Student: The target is an acyl carrier protein from Salinisphaera, with this sequence: MNEQLRSVIADALDLEPAEVTPELTRGSDAVAWDSMGHLRLITAVEETFDIRLSMDEIEGITTAAELDGCVTTHTANK

The starting design is a nanobody, numbered sequentially along its chain: EVQLQESGGGLVQAGGSLRLSCAASGRTFSIKSTGWFRQAPGKEREFVAEIIRSSGKTYYADSVKGRFTISRDNAKNTVYLQMNSLKPEDTAVYYCAAPLDDPDDPLYWGQGTQVTVSS

This is the structural model for those sequences.
Amino acid sequence: MNEQLRSVIADALDLEPAEVTPELTRGSDAVAWDSMGHLRLITAVEETFDIRLSMDEIEGITTAAELDGCVTTHTANK
Amino acid sequence: EVQLQESGGGLVQAGGSLRLSCAASGRTFSIKSTGWFRQAPGKEREFVAEIIRSSGKTYYADSVKGRFTISRDNAKNTVYLQMNSLKPEDTAVYYCAAPLDDPDDPLYWGQGTQVTVSS
């Protein structure tokens, strides 16, 4: 998983970097990745990587691994 | 049920200041945080700032850090966005929003207040 992305996720969700695993999942009881946290995270990712995610991607991303895949795809296509 | 009402928008010259208010009513204990978003014409709604009800922790988009300050008055169930050093790029409809109890539920949104910054 991209290390810059790990840092962005940790900051946006108020987690330690070690808590950001590929399996980290939106909406779980144990994390701040609720609907507000999701939109905060997407904004931080778009700003950091200078990319724009589609509405379908934003709604469909549920794990850190999926977000990493989207970032990789968008930055490879720039 | 929660209701959110924004106020304080208006027309201001570049370099000026405005303070937005988001008043909550109804089941306000169920609000875990309050955030501000904005939407300029032809652009998608973007996150601006958020304050966590319990801890008071704040988050800001990079574009507003150092210029905007989010704060709360829990006794009045009101969240404020102090907007300083305003730029024409800050022109947008500003919305407050709050998450409900279930982390998968959609956000509860206010109706929006227009902020226009003239050069």
């Amino acid at each position: 998983m991209n290390e810059q992305l790990r840092s962005v996720i940790a900051d946006a969700l108020d987690l330690e970097p070690a808590e950001v695993t590929p399996e980290l999942t939106r909406g779980s009881d144990a994390v701040a990745w609720d609907s507000m946290g999701h939109l905060r995270l997407i904004t931080a990712v778009e700003e950091t990587f200078d990319i724009r995610l589609s509405m379908d991607e934003i709604e469909g991303i549920t794990t850190a691994a999926e977000l990493d895949g989207c970032v990789t795809t968008h930055t490879a296509n720039k | 049920e929660v209701q959110l009402q924004e106020s304080g928008g208006g027309l201001v010259q570049a370099g000026g200041s405005l303070r937005l208010s988001c008043a909550a009513s109804g089941r306000t204990f169920s609000i875990k945080s309050t955030g501000w978003f904005r939407q300029a014409p032809g652009k998608e709604r973007e996150f601006v700032a958020e304050i966590i009800r319990s801890s008071g922790k704040t988050y800001y988009a990079d574009s507003v850090k150092g210029r905007f300050t989010i704060s709360r008055d829990n006794a009045k169930n009101t969240v404020y966005l102090q907007m300083n050093s305003l730029k024409p790029e800050d022109t947008a409809v500003y919305y407050c929003a709050a998450p409900l109890d279930d982390p998968d539920d959609p956000l509860y949104w206010g109706q929006g207040t227009q902020v226009t910054v003239s050069s």

How does it sit on the target?

Tutor: All the structures and binding effects here are computed, not measured. The nanobody uses both loops and framework to cover a largely helical patch. The target's M36 lies against the binder's F37, E50, P99 and L107. Binder F37 also touches target L39, while binder F47 rests on target R40 and T43. Salt bridges join binder K32 to target D34, binder E50 to target R40, and binder K57 to target D14.

Student: The first candidate is K57->N, in CDR2. That lysine lies against the target's D14 and pairs with its charge. What happens?

Tutor: Predicted affinity is much lower, and the nanobody has no reliable placement. Asparagine is shorter and neutral, so the likely cause is loss of the salt bridge.

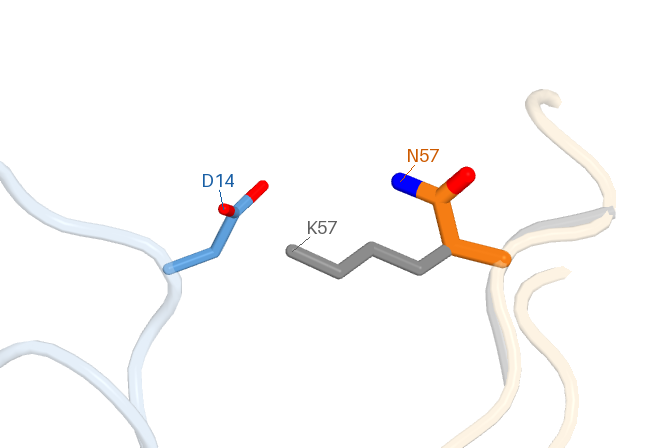
K57->N laid onto the earlier design's pose near target D14, with the old side chain gray, the new one orange and target residues blue. In every panel, a dashed line is a polar contact in that particular model; the description keeps to bonds found in a majority of the models.

Student: What about S33->G + D104->Y? In CDR1, S33 grazes the target's M36, and in CDR3, D104 grazes its G27 and S35.

Tutor: Predicted affinity is lower. G33 makes no lasting contact, while Y104 forms a hydrogen bond to the backbone of target R26. That bond evidently isn't enough. Glycine may loosen CDR1, but either edit could be responsible.

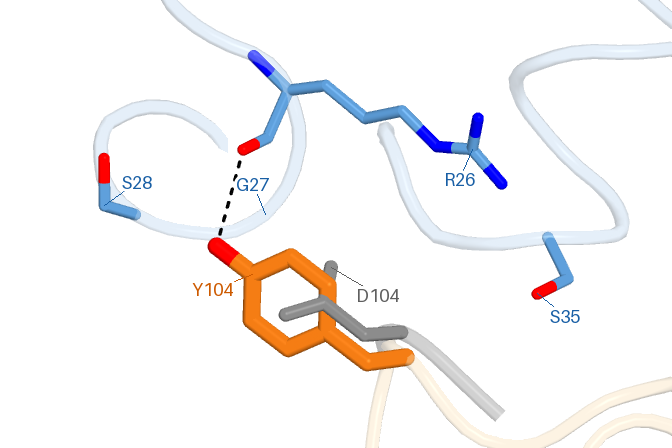
D104->Y with target R26, G27, S28 and S35.

Student: Next is L107->T, in CDR3, where the leucine rests against the target's S35 and M36.

Tutor: This gives much lower predicted affinity and an uncertain pose. Threonine is shorter and more polar, so it probably cannot cover the greasy methionine as leucine does.

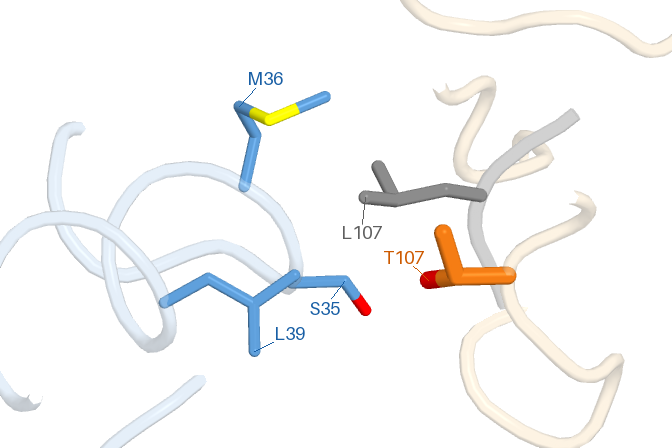
L107->T with target S35, M36 and L39.

Student: And D105->H? The backbone of this CDR3 aspartate forms a hydrogen bond with the target's S35.

Tutor: Predicted affinity falls. H105 keeps no steady contact, and the salt bridge from binder K32 to target D34 disappears too. A side-chain edit has cost a backbone bond, which suggests that aspartate helps hold the loop in shape.

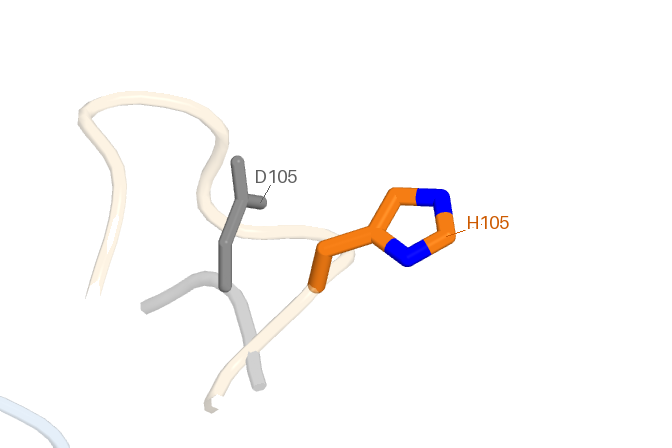
D105->H, with no target residue close enough to be drawn.

Student: The binder's G35, in CDR1, only brushes the target's M36. How does G35->R fare?

Tutor: Its predicted affinity is far lower, with no dependable pose. Glycine has no side chain, and that may leave room for M36. Arginine would put bulk and charge into that space.

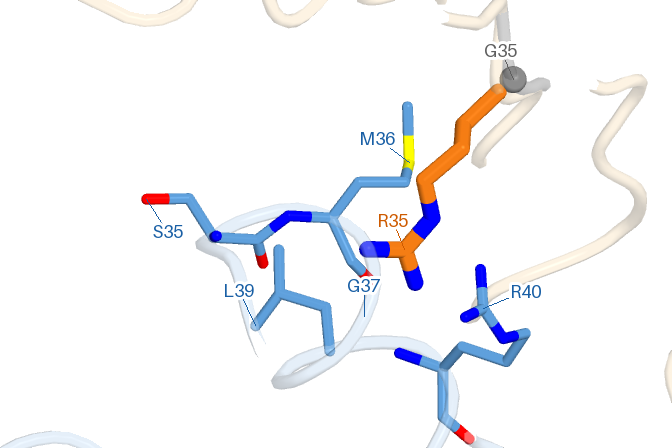
G35->R laid onto the earlier design's pose, near target S35, M36, L39 and R40.

Student: K57->W returns to the lysine that pairs with the target's D14. What does tryptophan do?

Tutor: It leaves predicted affinity much lower and the placement unresolved. A large ring offers surface for packing but no positive charge. Together with the asparagine result, this points to charge as what D14 needs.

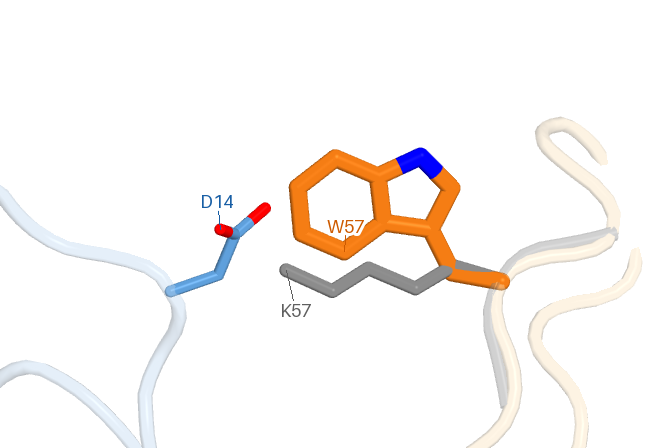
K57->W laid onto the earlier design's pose, near target D14.

Student: Then L107->G, again at the leucine against the target's S35 and M36?

Tutor: Predicted affinity drops steeply, and no clear pose emerges. Removing the side chain presumably uncovers M36 and may also make CDR3 more flexible.

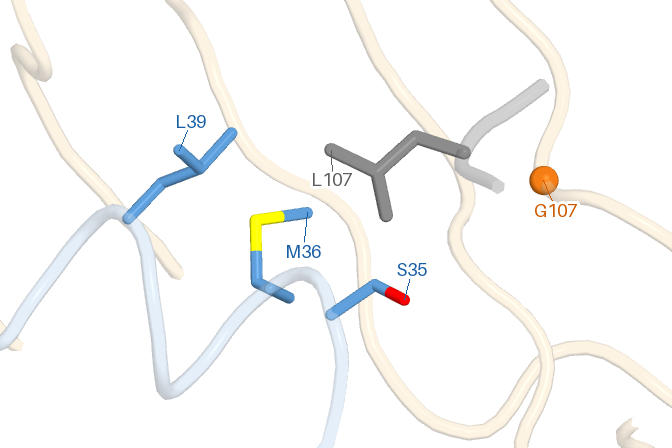
L107->G laid onto the earlier design's pose, near target S35, M36 and L39.

Student: Now T34->R + L107->D. In CDR1, T34 has a glancing contact with the target's M36, and L107 lies against S35 and M36.

Tutor: The pair has much lower predicted affinity and no trustworthy pose. A charge in place of that leucine could explain it, given the other edits there, but the share due to T34->R is unknown. The starting design is still the best design so far.

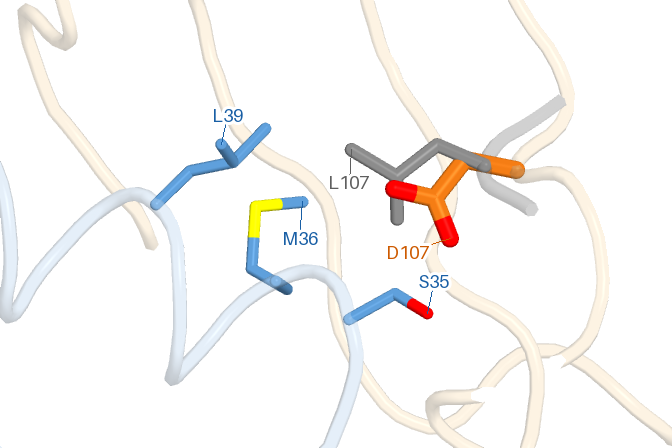
L107->D laid onto the earlier design's pose, near target S35, M36 and L39.

Student: What about E50->Q, in CDR2? The glutamate presses on the target's M36 and makes a salt bridge with R40.

Tutor: Predicted affinity is higher, making this the best design so far. Q50 still touches M36 and now forms a hydrogen bond to R40. A neutral amide is probably easier to bury beside methionine than a charged carboxylate, while still giving the arginine a partner.

Other contacts move too. Binder P103 leaves target G27 and D34, and binder D105 settles against D34 despite their like charges. Binder E46 also comes near the like-charged target E47.

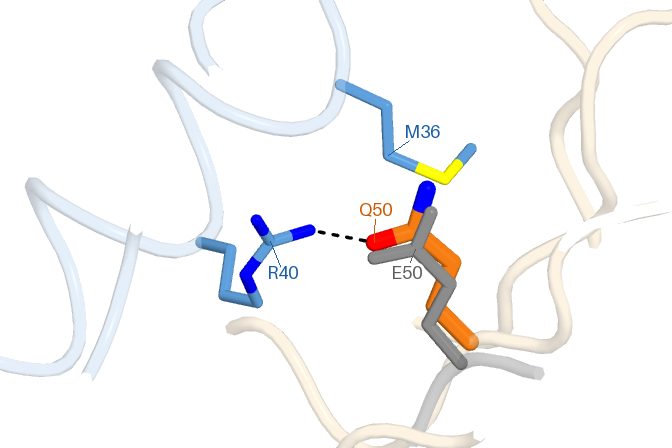
E50->Q with target M36 and R40.

Student: With Q50 kept, the next candidate is P99->L. This CDR3 proline sits against the target's M36.

Tutor: Predicted affinity rises, so L99 joins Q50 in the best design so far. Leucine reaches target D34 as well as M36, and the broader packing is the likely benefit. Binder D105 gives up hydrogen bonds to target S35, though its own backbone bond remains, and its charge is no longer so close to D34.

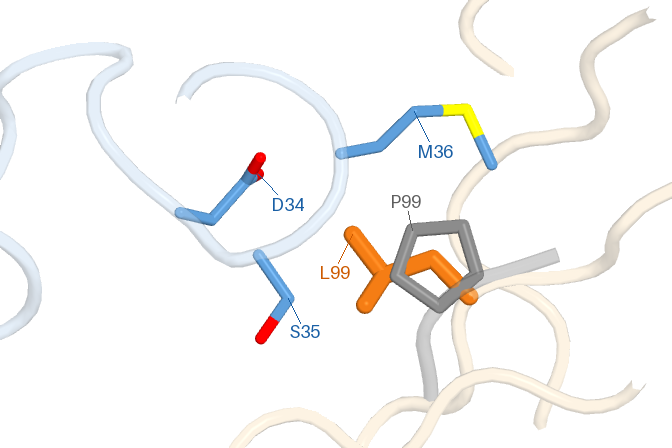
P99->L with target D34, S35 and M36.

Student: On that design, what does L107->Y do to the leucine's contact with the target's S35 and M36?

Tutor: Predicted affinity is far lower, and the pose becomes unreliable. Tyrosine's rigid ring and hydroxyl may not fit the space. Smaller residues also fare poorly here, so the site seems to need leucine's size and shape as well as its nonpolar character.

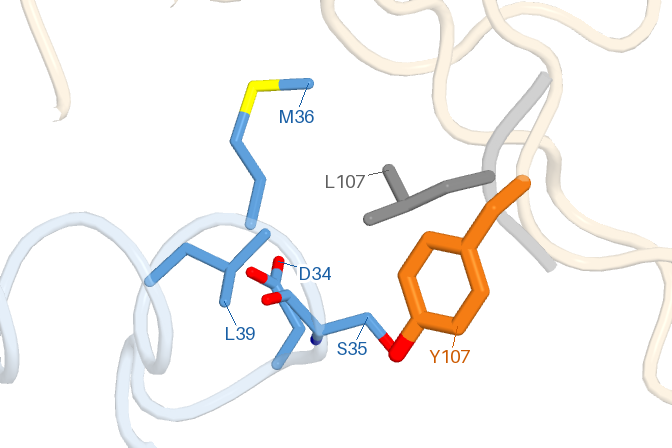
L107->Y laid onto the earlier design's pose, near target D34, S35, M36 and L39.

Student: And K57->R, at the salt bridge with the target's D14?

Tutor: Predicted affinity is about the same, so K57 stays. Arginine keeps the salt bridge. Across the edits at this position, a long, positively charged side chain appears to be what matters.

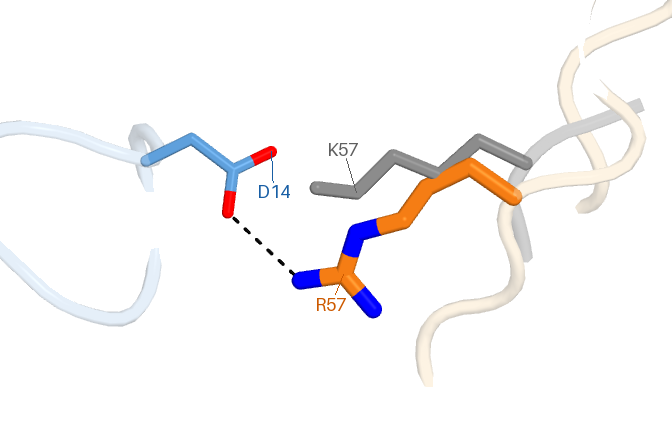
K57->R with target D14.

Student: Next comes Y59->R + D105->R. In CDR2, Y59 now lies against the target's D14 and R40 and forms a hydrogen bond to D14. D105 touches target D34 and bonds to S35 through its backbone.

Tutor: Together they give much lower predicted affinity, without a settled pose. Arginine at 59 might be repelled by target R40, and arginine at 105 might disturb CDR3. This candidate cannot separate those possibilities.

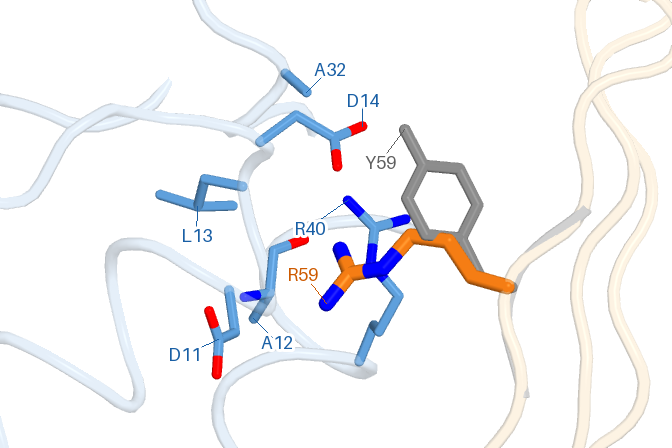
Y59->R laid onto the earlier design's pose, near target residues including A12, D14 and R40.

Student: What about Y59->E alone, replacing the tyrosine that spans the target's D14 and R40?

Tutor: Predicted affinity is much lower here too, and the placement is uncertain. Glutamate could attract R40, but it would repel D14 and lacks the ring. A neutral aromatic residue with a hydroxyl seems well suited to lying between opposite charges.

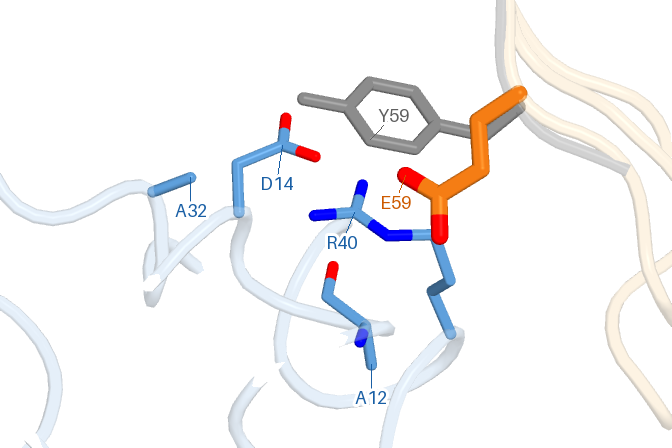
Y59->E laid onto the earlier design's pose, near target A12, D14, A32 and R40.

Student: Now D104->L + P106->K, both in CDR3. D104 just grazes the target's S35, and P106 has no regular contact.

Tutor: The result is higher predicted affinity, and both edits enter the best design so far. Neither new residue touches the target consistently. Between them, however, D105 regains hydrogen bonds to target S35, including its backbone, while again coming near the charge of D34. The pair may reshape the loop or reduce its negative charge near that aspartate. Neither edit can take the credit alone.

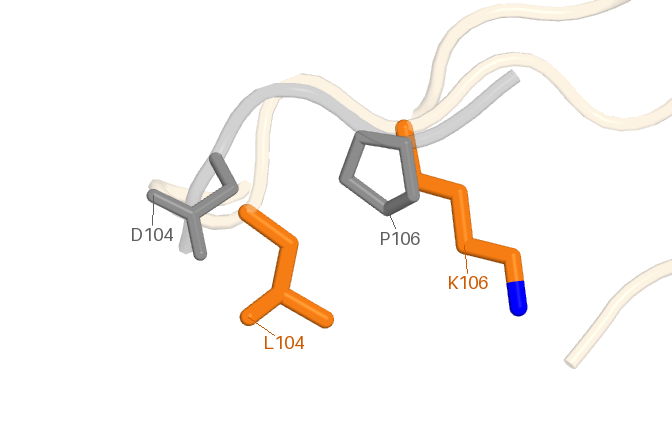
D104->L + P106->K, with no target residue close enough to be drawn.

Student: From there, how does K32->H + G35->L fare in CDR1? K32 makes the salt bridge with the target's D34, and G35 brushes M36.

Tutor: Predicted affinity falls sharply, and no convincing pose remains. Histidine is mostly neutral and would probably lose the bridge. Leucine may crowd M36, as suspected for arginine at that position. Either or both could explain the result.

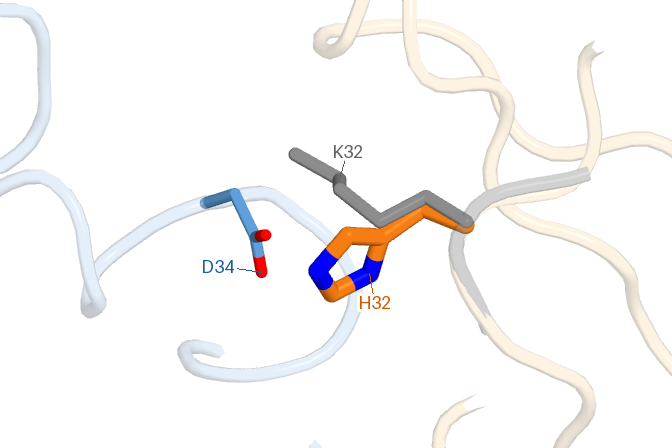
K32->H laid onto the earlier design's pose, near target D34.

Student: And T34->D, where the binder's threonine has only a light contact with the target's M36?

Tutor: Predicted affinity is essentially unchanged, and T34 is kept. The new aspartate touches M36 just as lightly, which suggests that this side chain contributes little to the interface.

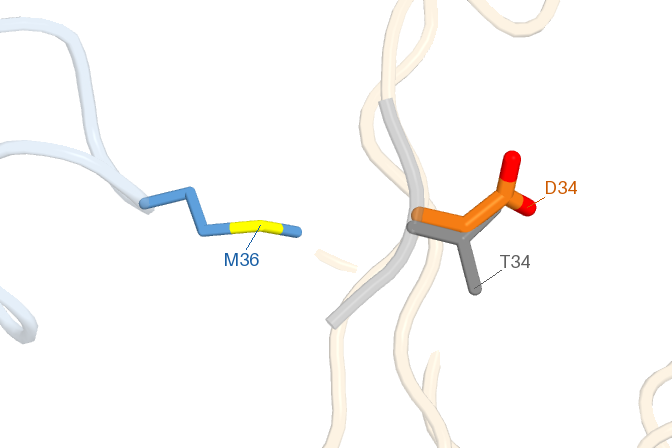
T34->D with target M36.

Student: What happens with L99->A, at the leucine lying against the target's D34 and M36?

Tutor: That makes predicted affinity much lower. Alanine scarcely reaches either residue, and the nanobody shifts. Binder F47 loses its packing and backbone bond with target T43, and binder K43 moves away from target R52. Binder P103 returns to target G27 and D34, and K57 presses against D14, but these contacts don't compensate. As in the comparison with proline, leucine's reach seems to be what helps.

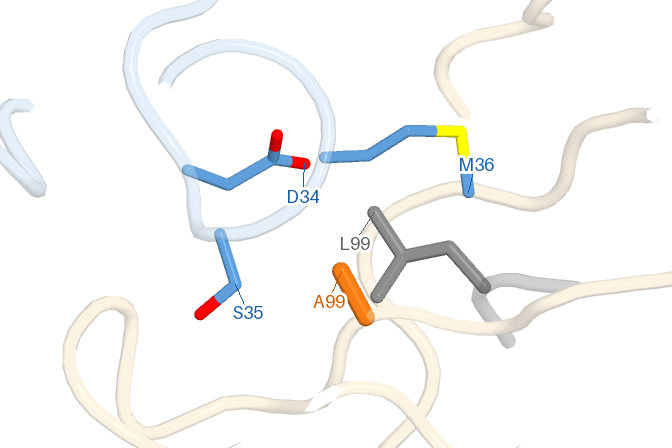
L99->A with target D34, S35 and M36.

Student: Which design is best overall?

Tutor: The one carrying E50->Q + P99->L + D104->L + P106->K. Its predicted affinity is much higher than the starting design's, and its modelled interface is well defined. Its sequence is: EVQLQESGGGLVQAGGSLRLSCAASGRTFSIKSTGWFRQAPGKEREFVAQIIRSSGKTYYADSVKGRFTISRDNAKNTVYLQMNSLKPEDTAVYYCAALLDDPLDKLYWGQGTQVTVSS

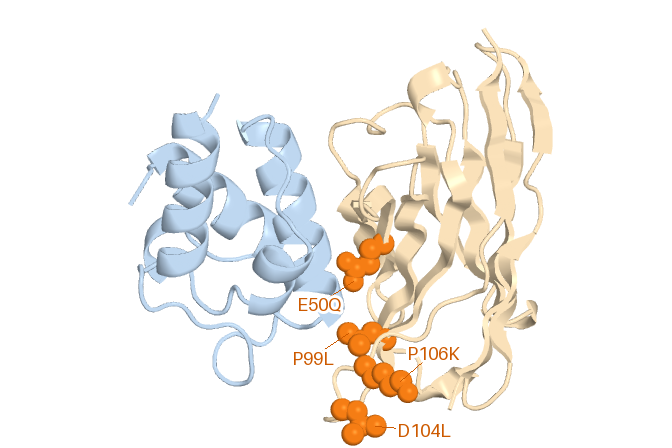
The whole final complex, with the target pale blue, the binder pale orange and the side chains that differ from the start as orange spheres.

Student: So what does this target want from a binder?

Tutor: The predictions favor a close nonpolar fit around target M36, with leucines at binder positions 99 and 107 and apparently the room left by G35. Binder F37, F47 and W109 extend the packing across target L39, R40 and T43, although no edit tests them.

Around that patch, they favor neutral Q50 against target R40, Y59 between target R40 and D14, and lysine or arginine at 57 for D14. Binder K32 pairs with target D34, though it is never edited alone. D105 bonds to target S35, apparently helped by the L104 and K106 pair.

The predictions argue against removing the positive charge at 57, shrinking either core leucine, putting tyrosine at 107, adding bulk at 35, placing a charge at 59, or replacing D105 with histidine.